Scientist: The target is an RNA polymerase sigma-70 region 4 domain-containing protein from Paenibacillus, and the binder is a 66-residue minibinder.

Target sequence: MNKDKVIEYLENFNSYQYAVNSIADERGGPLMPINMVSDRRVLPANRWDHRRYTLVVTMVKGAIDTVLSDDERSVIMQKYIDRNKKALHEIARYLHRDRGTISKWHTEALKKLCKALEPLDVEYTDIENIDYMWDPNWEYSEPA

Starting design: SDRLTAAERAQVRRQMRKMLRYFGHRSDNAAAIAEGEALIAVPIQTRAELEAVKASFKDVLRRLQQ

Here is the predicted structure of the unmutated complex.
């Protein structure tokens, strides 16, 4: 997985987790009106999207918990996941470490996550939002 | 008014082929690909028939992404 996509998944992780917890799969579970969430583009509109977001959440959490060192995990959690998110310089102050050390841990963490999340590189399209593909002007390019 | 013209039917099939290629190019689900091809071959004469085919085709595309 490329680094920008890893960052996208990390930045949206809490929204994905909320959507997964709030929208039942085919077998039921708690429900919440999807239109009450502030960013509808990150929420599953159906059971198929729910399964995809469940996979994403499970793999990202698993990689954070099992692939990263304790220091790397601390940086990722504080920058992207925790309620009071911090910039790298704030993390450095909080941990009493120099900023260069925090930046190195952040870079190494992303590198490890890029590798661990390779199985998520399967192309995904929101099946509930494909009406634009019926337009004669819709174009696609197969990867080289 | 409720019927598709020959040009509209041809355009619908063209879009279905584009979508089947888009979702199918990385899929190994040969059964779903075959179902998609079969749906493209269905004669579609009315707008109601078109909506039914779109719903079935959407289910095929969903399976291609699994």
């Amino acid at each position: 997985m490329n680094k920008d996509k890893v960052i996208e998944y990390l930045e949206n992780f809490n929204s994905y987790q909320y959507a997964v917890n709030s929208i039942a799969d085919e077998r039921g579970g708690p429900l919440m009106p999807i239109n009450m969430v502030s960013d509808r583009r990150v929420l599953p509109a159906n059971r198929w999207d729910h399964r995809r977001y469940t996979l994403v959440v499970t793999m990202v959490k698993g990689a954070i918990d099992t692939v990263l060192s304790d220091d790397e995990r601390s940086v990722i959690m504080q920058k992207y996941i925790d309620r009071n998110k911090k910039a790298l310089h704030e993390i450095a102050r909080y941990l009493h470490r120099d900023r260069g050390t925090i930046s190195k841990w952040h870079t190494e963490a992303l590198k490890k996550l890029c590798k661990a999340l390779e199985p998520l590189d399967v192309e995904y399209t929101d099946i509930e939002n494909i009406d634009y593909m019926w337009d004669p002007n819709w174009e696609y390019s197969e990867p080289a | 008014s409720d019927r598709l013209t020959a040009a509209e039917r041809a355009q619908v099939r063209r879009q279905m082929r584009k979508m089947l290629r888009y979702f199918g190019h990385r899929s190994d689900n040969a059964a779903a690909i075959a179902e998609g091809e079969a749906l493209i071959a269905v004669p579609i004469q009315t707008r109601a028939e078109l909506e039914a085919v779109k719903a079935s085709f959407k289910d095929v595309l969903r399976r291609l992404q699994q």

How does it sit?

Colleague: The binder's first and third helices meet the target's C-terminal stretch. Binder Met16, Met19, Lys54 and Phe57 gather around target Trp134, while binder Phe23 rests on target Thr125, Ile127 and Met133. Binder Lys58 and Arg62 form salt bridges with target Glu128. All structures and outcomes here are computed, so real binding may differ.

Scientist: Take that design as the template, the best so far. With H25M and D28L, does binding go down?

Colleague: No, predicted binding rises greatly. Binder Asp28, in a loop, has no stable contact, whereas leucine nestles among target Tyr9, Tyr16, Arg52, Tyr53 and Val56, and its backbone hydrogen-bonds to Tyr53. Binder Met25 keeps histidine's contact with target Pro143 and adds Trp48. Greasy side chains plausibly suit these aromatic surfaces, but the pose also shifts, and neither substitution can take sole credit. Both enter the template.

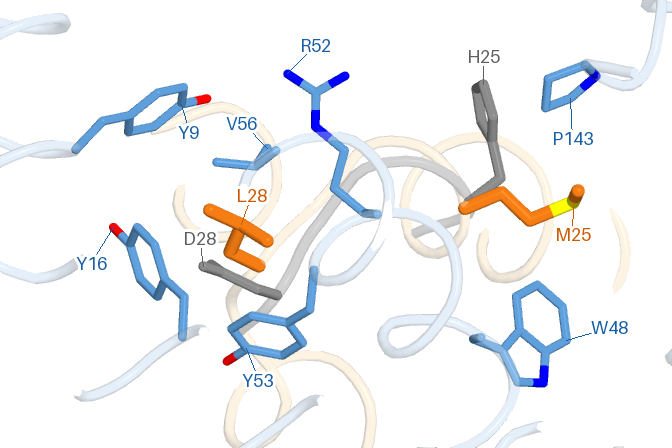
D28L and H25M near target Tyr9, Tyr16, Trp48, Tyr53 and Pro143, with the old binder overlaid on the new pose, old side chains gray, new ones orange and target residues blue. Dashes in these pictures mark polar contacts in a single prediction; the discussion ignores those that don't recur across predictions.

Scientist: Characterise the effect of L28G with K58F.

Colleague: Very unfavourable in the prediction, so the template stays. Glycine has no side chain to fill the tyrosine-lined pocket, and the pose moves. Binder Phe58 touches target Ile127, Glu128 and Ile130 but cannot form lysine's salt bridge. Either loss could matter.

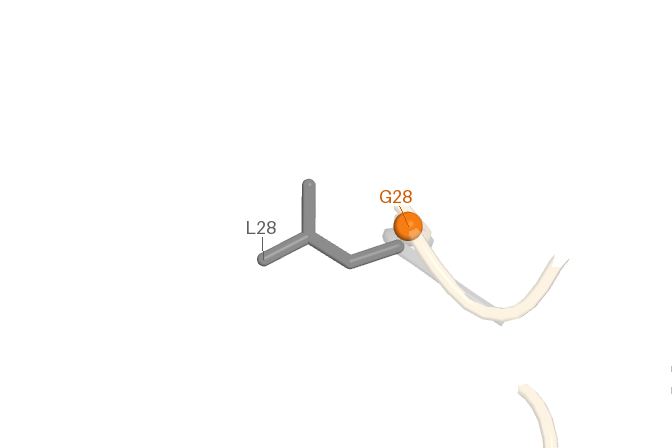
L28G, with the old binder overlaid on the new pose and no target residue near enough to draw.

Scientist: Does the V12A mutant lose affinity?

Colleague: No, predicted affinity is about the same. Valine and alanine at this first-helix position both merely graze target Trp134, so there is probably little to lose. The template keeps valine.

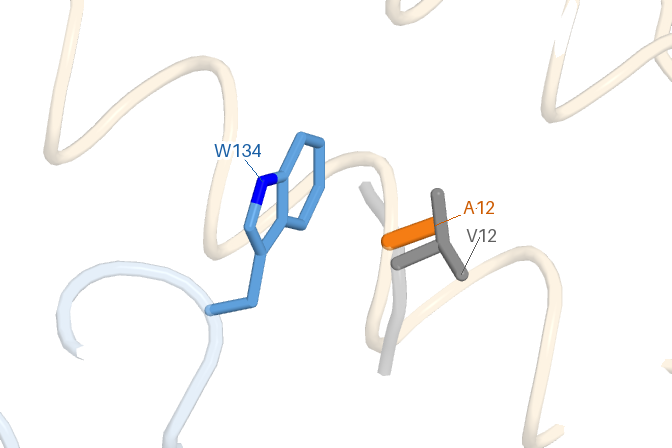
V12A beside target Trp134.

Scientist: Is V12I with L28I a gain-of-affinity pair?

Colleague: No, it reduces predicted affinity and is dropped. Binder Ile12 still only brushes target Trp134, while Ile28 loses leucine's hold on the pocket. Isoleucine is just as greasy but branches nearer the backbone, so shape may matter here.

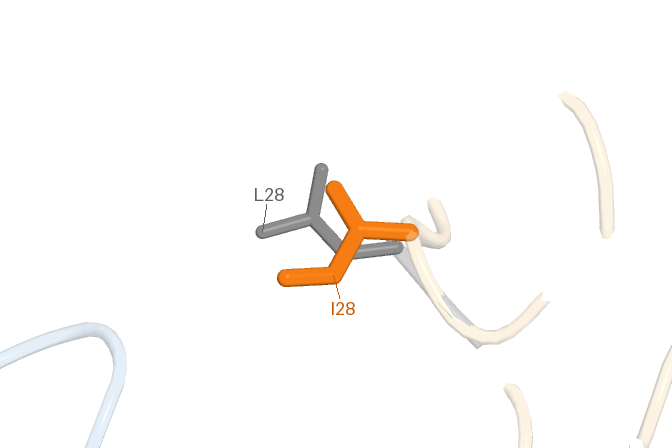
L28I, with the old binder overlaid on the new pose and no target residue within drawing range.

Scientist: How do R21L and L28V change binding?

Colleague: They severely erode predicted binding, and the mutant has no reliable placement. In the template, binder Arg21 lies against target Trp48 and pairs with Glu142. Leucine cannot supply that charge, and valine at 28 may be too short for the pocket. Neither is kept.

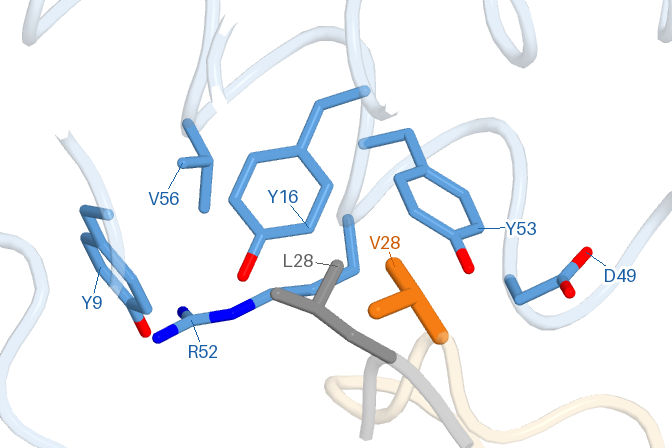
L28V, overlaid on the earlier pose, near target Tyr9, Tyr16, Arg52, Tyr53 and Val56.

Scientist: Does binding fall with Y22Q and F23W?

Colleague: Yes, predicted binding falls steeply, with no trustworthy pose, so both are discarded. Binder Tyr22 normally leans on target Trp138 and Tyr140, and binder Phe23 on target Thr125, Ile127 and Met133. Glutamine gives up an aromatic ring, and tryptophan may crowd its site.

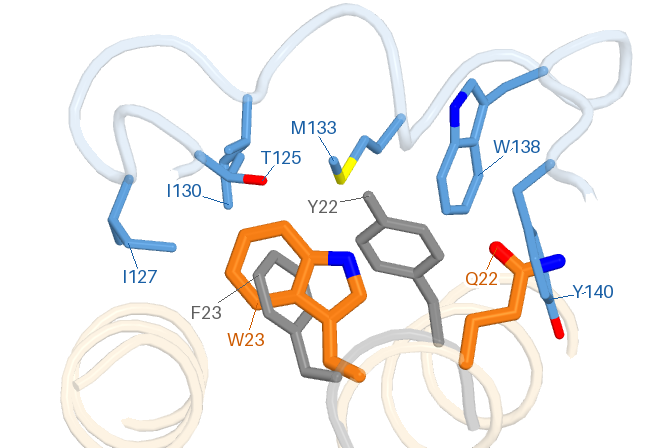
Y22Q and F23W, overlaid on the earlier pose, near target Thr125, Ile127, Met133, Trp138 and Tyr140.

Scientist: How would you characterise A34R?

Colleague: Favourable: predicted binding improves. Alanine in the binder's second helix makes no lasting contact. Arginine reaches the backbone of target Arg40, Leu43 and Pro44 with hydrogen bonds and rests on Ala45. Its long side chain, tipped with donors, seems well suited to exposed backbone carbonyls. Binder Ala30 and Ile33 also gain contact with target Pro44 and Trp48, respectively. Arg34 joins the template.

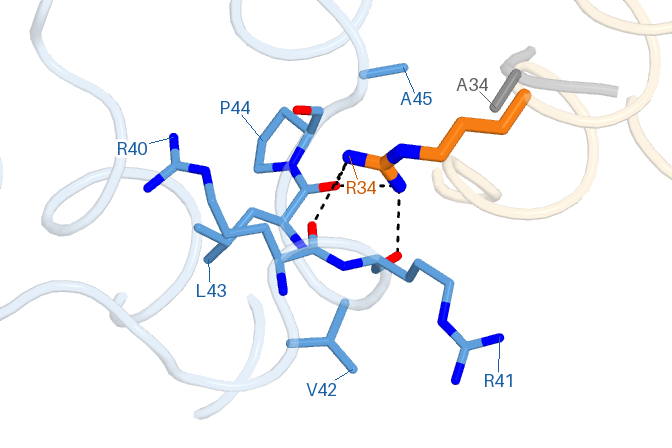
A34R beside target Arg40, Leu43, Pro44 and Ala45.

Scientist: Does a mutant with L28D and R34A lose affinity?

Colleague: Yes, predicted affinity drops sharply, and the template stands. These reversions remove both the pocket packing and the arginine's hydrogen bonds. Binder Met25 remains but slips off target Trp48, suggesting that it cannot hold this arrangement alone.

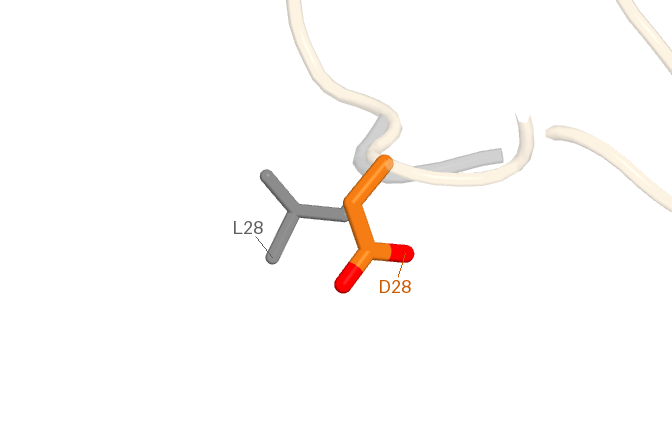
L28D, with the old binder overlaid on the new pose and no target residue close enough to show.

Scientist: Do K18R and F23K bring a gain in affinity?

Colleague: No, they greatly reduce predicted affinity, leave the pose uncertain and are not adopted. Binder Lys18 hydrogen-bonds to the backbone of target Trp138, touches Tyr140 and pairs with Glu139. Arginine keeps the charge but changes the geometry. Lysine at 23 brings charge to a largely nonpolar patch, which looks the likelier problem.

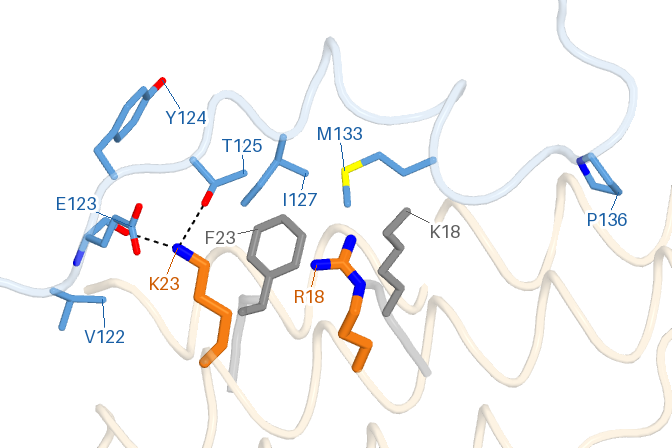
K18R and F23K, with target Glu123, Thr125, Ile127, Met133 and Pro136.

Scientist: Briefly, what do L20I and L61Y do?

Colleague: They badly weaken modelled binding, and no dependable pose emerges. Binder Leu20 only skims target Trp48, and binder Leu61, in the third helix, sits against target Ile127. Tyrosine may be too bulky, or isoleucine may disturb the first helix, but these modest contacts don't explain so large a fall. Both leucines stay.

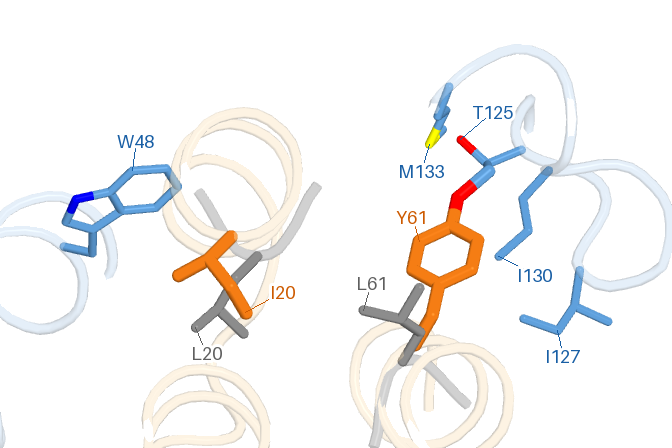
L61Y and L20I near target Trp48, Thr125, Ile127, Ile130 and Met133.

Scientist: Does binding go down after Q11W and L28V?

Colleague: Yes, far down in the prediction, with no credible placement, so the template is unchanged. Binder Gln11 rests on target Pro136, where tryptophan adds considerable bulk. Since valine again replaces the pocket-filling leucine, tryptophan's own effect is unknown.

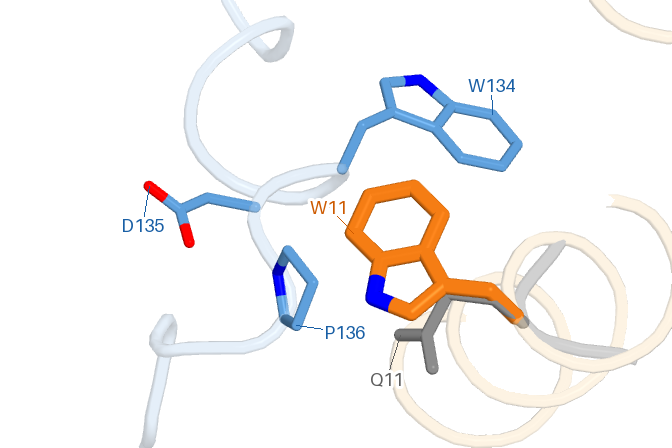
Q11W, overlaid on the earlier pose, beside target Trp134, Asp135 and Pro136.

Scientist: Characterise Y22F with M25H.

Colleague: Unfavourable: predicted binding suffers, and neither is retained. Binder Phe22 preserves the contacts with target Trp138 and Tyr140 and adds Met133. Binder His25 keeps target Trp48 and Glu142 but loses Pro143, while binder Leu28 loses target Val56. Flexible methionine may fit better in this pose, though the missing tyrosine hydroxyl could also count.

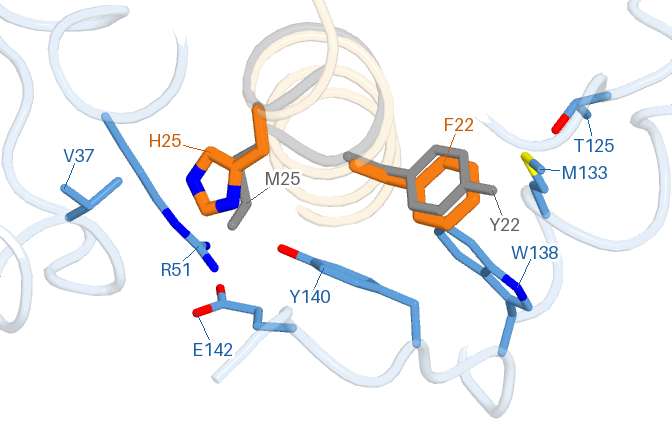
M25H and Y22F, with target Arg51, Met133, Trp138, Tyr140 and Glu142.

Scientist: Is affinity lost with L28Q and R34E?

Colleague: Yes, the predicted loss is large, so the template holds. Neither new side chain finds a stable partner. Glutamine is probably too polar for the pocket, and glutamate cannot donate the hydrogen bonds that arginine offers the target backbone.

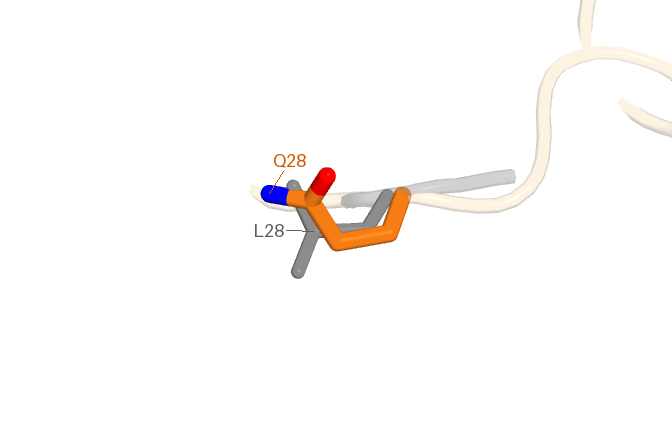
L28Q, with the old binder overlaid on the new pose and no target residue near enough to appear.

Scientist: Does K54M with Q65F improve affinity?

Colleague: No, computed affinity falls greatly, the pose is unresolved, and both are dropped. Binder Lys54 lies on target Trp134, while binder Gln65 touches target Tyr124 and Thr125 and hydrogen-bonds to the latter's backbone. Phenylalanine's ring cannot make that bond, and methionine removes a positive charge that may suit the tryptophan ring.

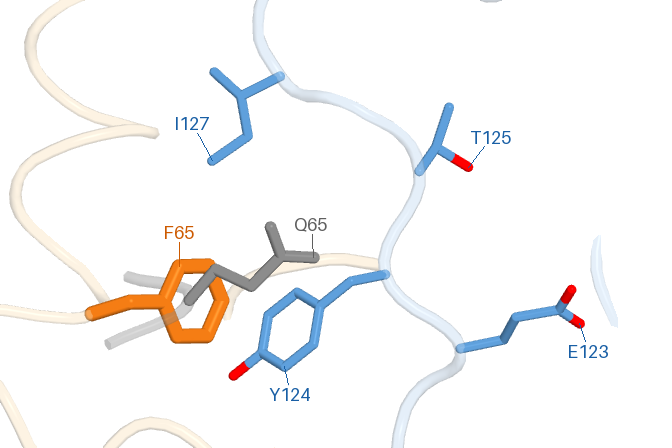
Q65F beside target Glu123, Tyr124, Thr125 and Ile127.

Scientist: How do K18R and Q65M change binding?

Colleague: They strongly erode predicted binding, again without a convincing pose, and neither carries forward. Methionine lacks the amide that binder Gln65 offers the backbone of target Thr125. Arginine may also fit less well than lysine beside target Trp138 and Glu139, but K18R has not appeared alone.

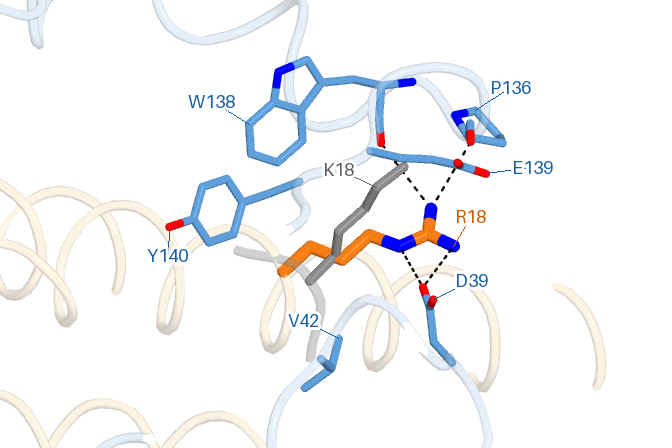
K18R near target Pro136, Trp138, Glu139 and Tyr140.

Scientist: Does binding drop with F23R alone?

Colleague: Yes, predicted binding plunges and no reliable pose remains. This single substitution isolates the importance of binder Phe23: its ring covers target Thr125, Ile127 and Met133, where burying a charge is probably costly. That also fits the lysine mutant. Phenylalanine stays.

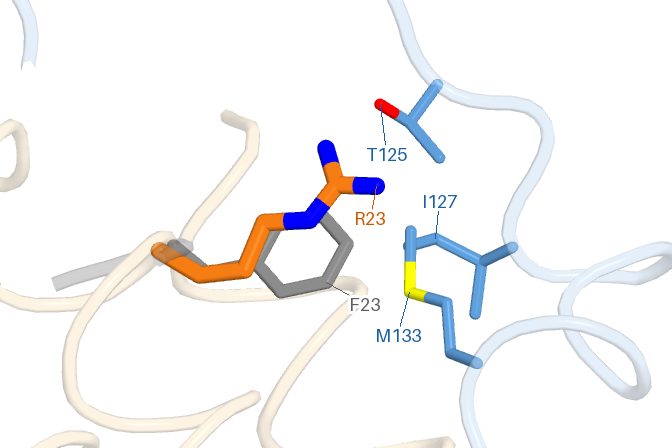
F23R, overlaid on the earlier pose, near target Thr125, Ile127 and Met133.

Scientist: What is the effect of R21K with A30S?

Colleague: Favourable: predicted binding improves, and both enter the template. Binder Lys21 keeps arginine's contact with target Trp48 and its salt bridge to Glu142. Binder Ser30, in the second helix, still touches target Pro44 as alanine does, but adds hydrogen bonds to Asp49, Tyr53 and the backbone of Leu43. The small hydroxyl is the likelier source of the gain, though the two changes are not separated.

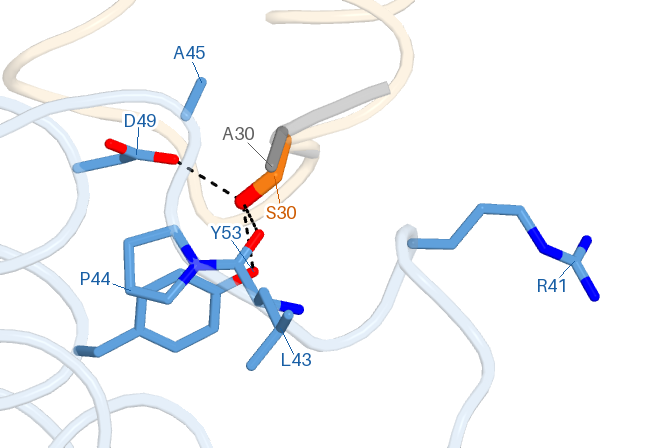
A30S among target Leu43, Pro44, Asp49 and Tyr53.

Scientist: Which design is best overall?

Colleague: The one carrying R21K, H25M, D28L, A30S and A34R. It is predicted to bind far better than the start, with a confidently modelled interface.

Final design: SDRLTAAERAQVRRQMRKMLKYFGMRSLNSAAIREGEALIAVPIQTRAELEAVKASFKDVLRRLQQ

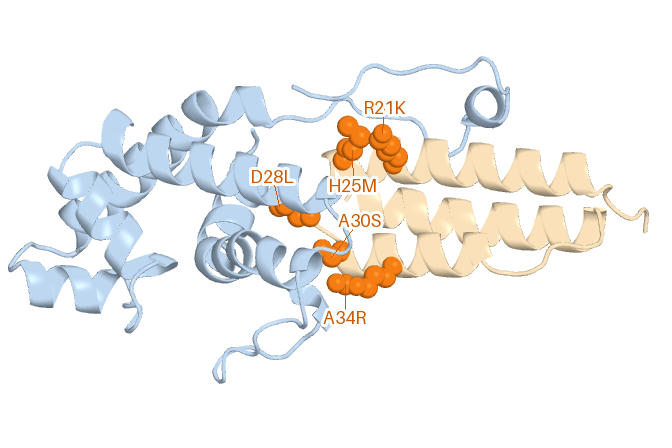
The whole final complex, with the target pale blue, the binder pale orange and side chains that differ from the start as orange spheres.

Scientist: So what does this target want from a binder?

Colleague: The predictions favor two nonpolar anchors on the binder: Phe23 against target Ile127 and Met133, and Leu28 in the tyrosine-lined pocket. Every mutant replacing Leu28 fares worse, though each carries another substitution. In the second helix, they favor a long donor, Arg34, and probably a small one, Ser30, facing the target loop around Leu43 and Pro44.

Around these, the best design has binder Met16 and Met19 on target Trp134, an aromatic ring at binder position 22, and flexible Met25 by target Trp48. Binder Lys18, Lys21 and Arg62 meet target glutamates, and binder Gln65 bonds to the target backbone. Binder position 12 tolerates trimming to alanine.

The predictions argue against charge at binder position 23 and against glycine, polar or beta-branched residues at 28. Less directly, they discourage replacing the hydrogen-bonding side chains at 34 and 65.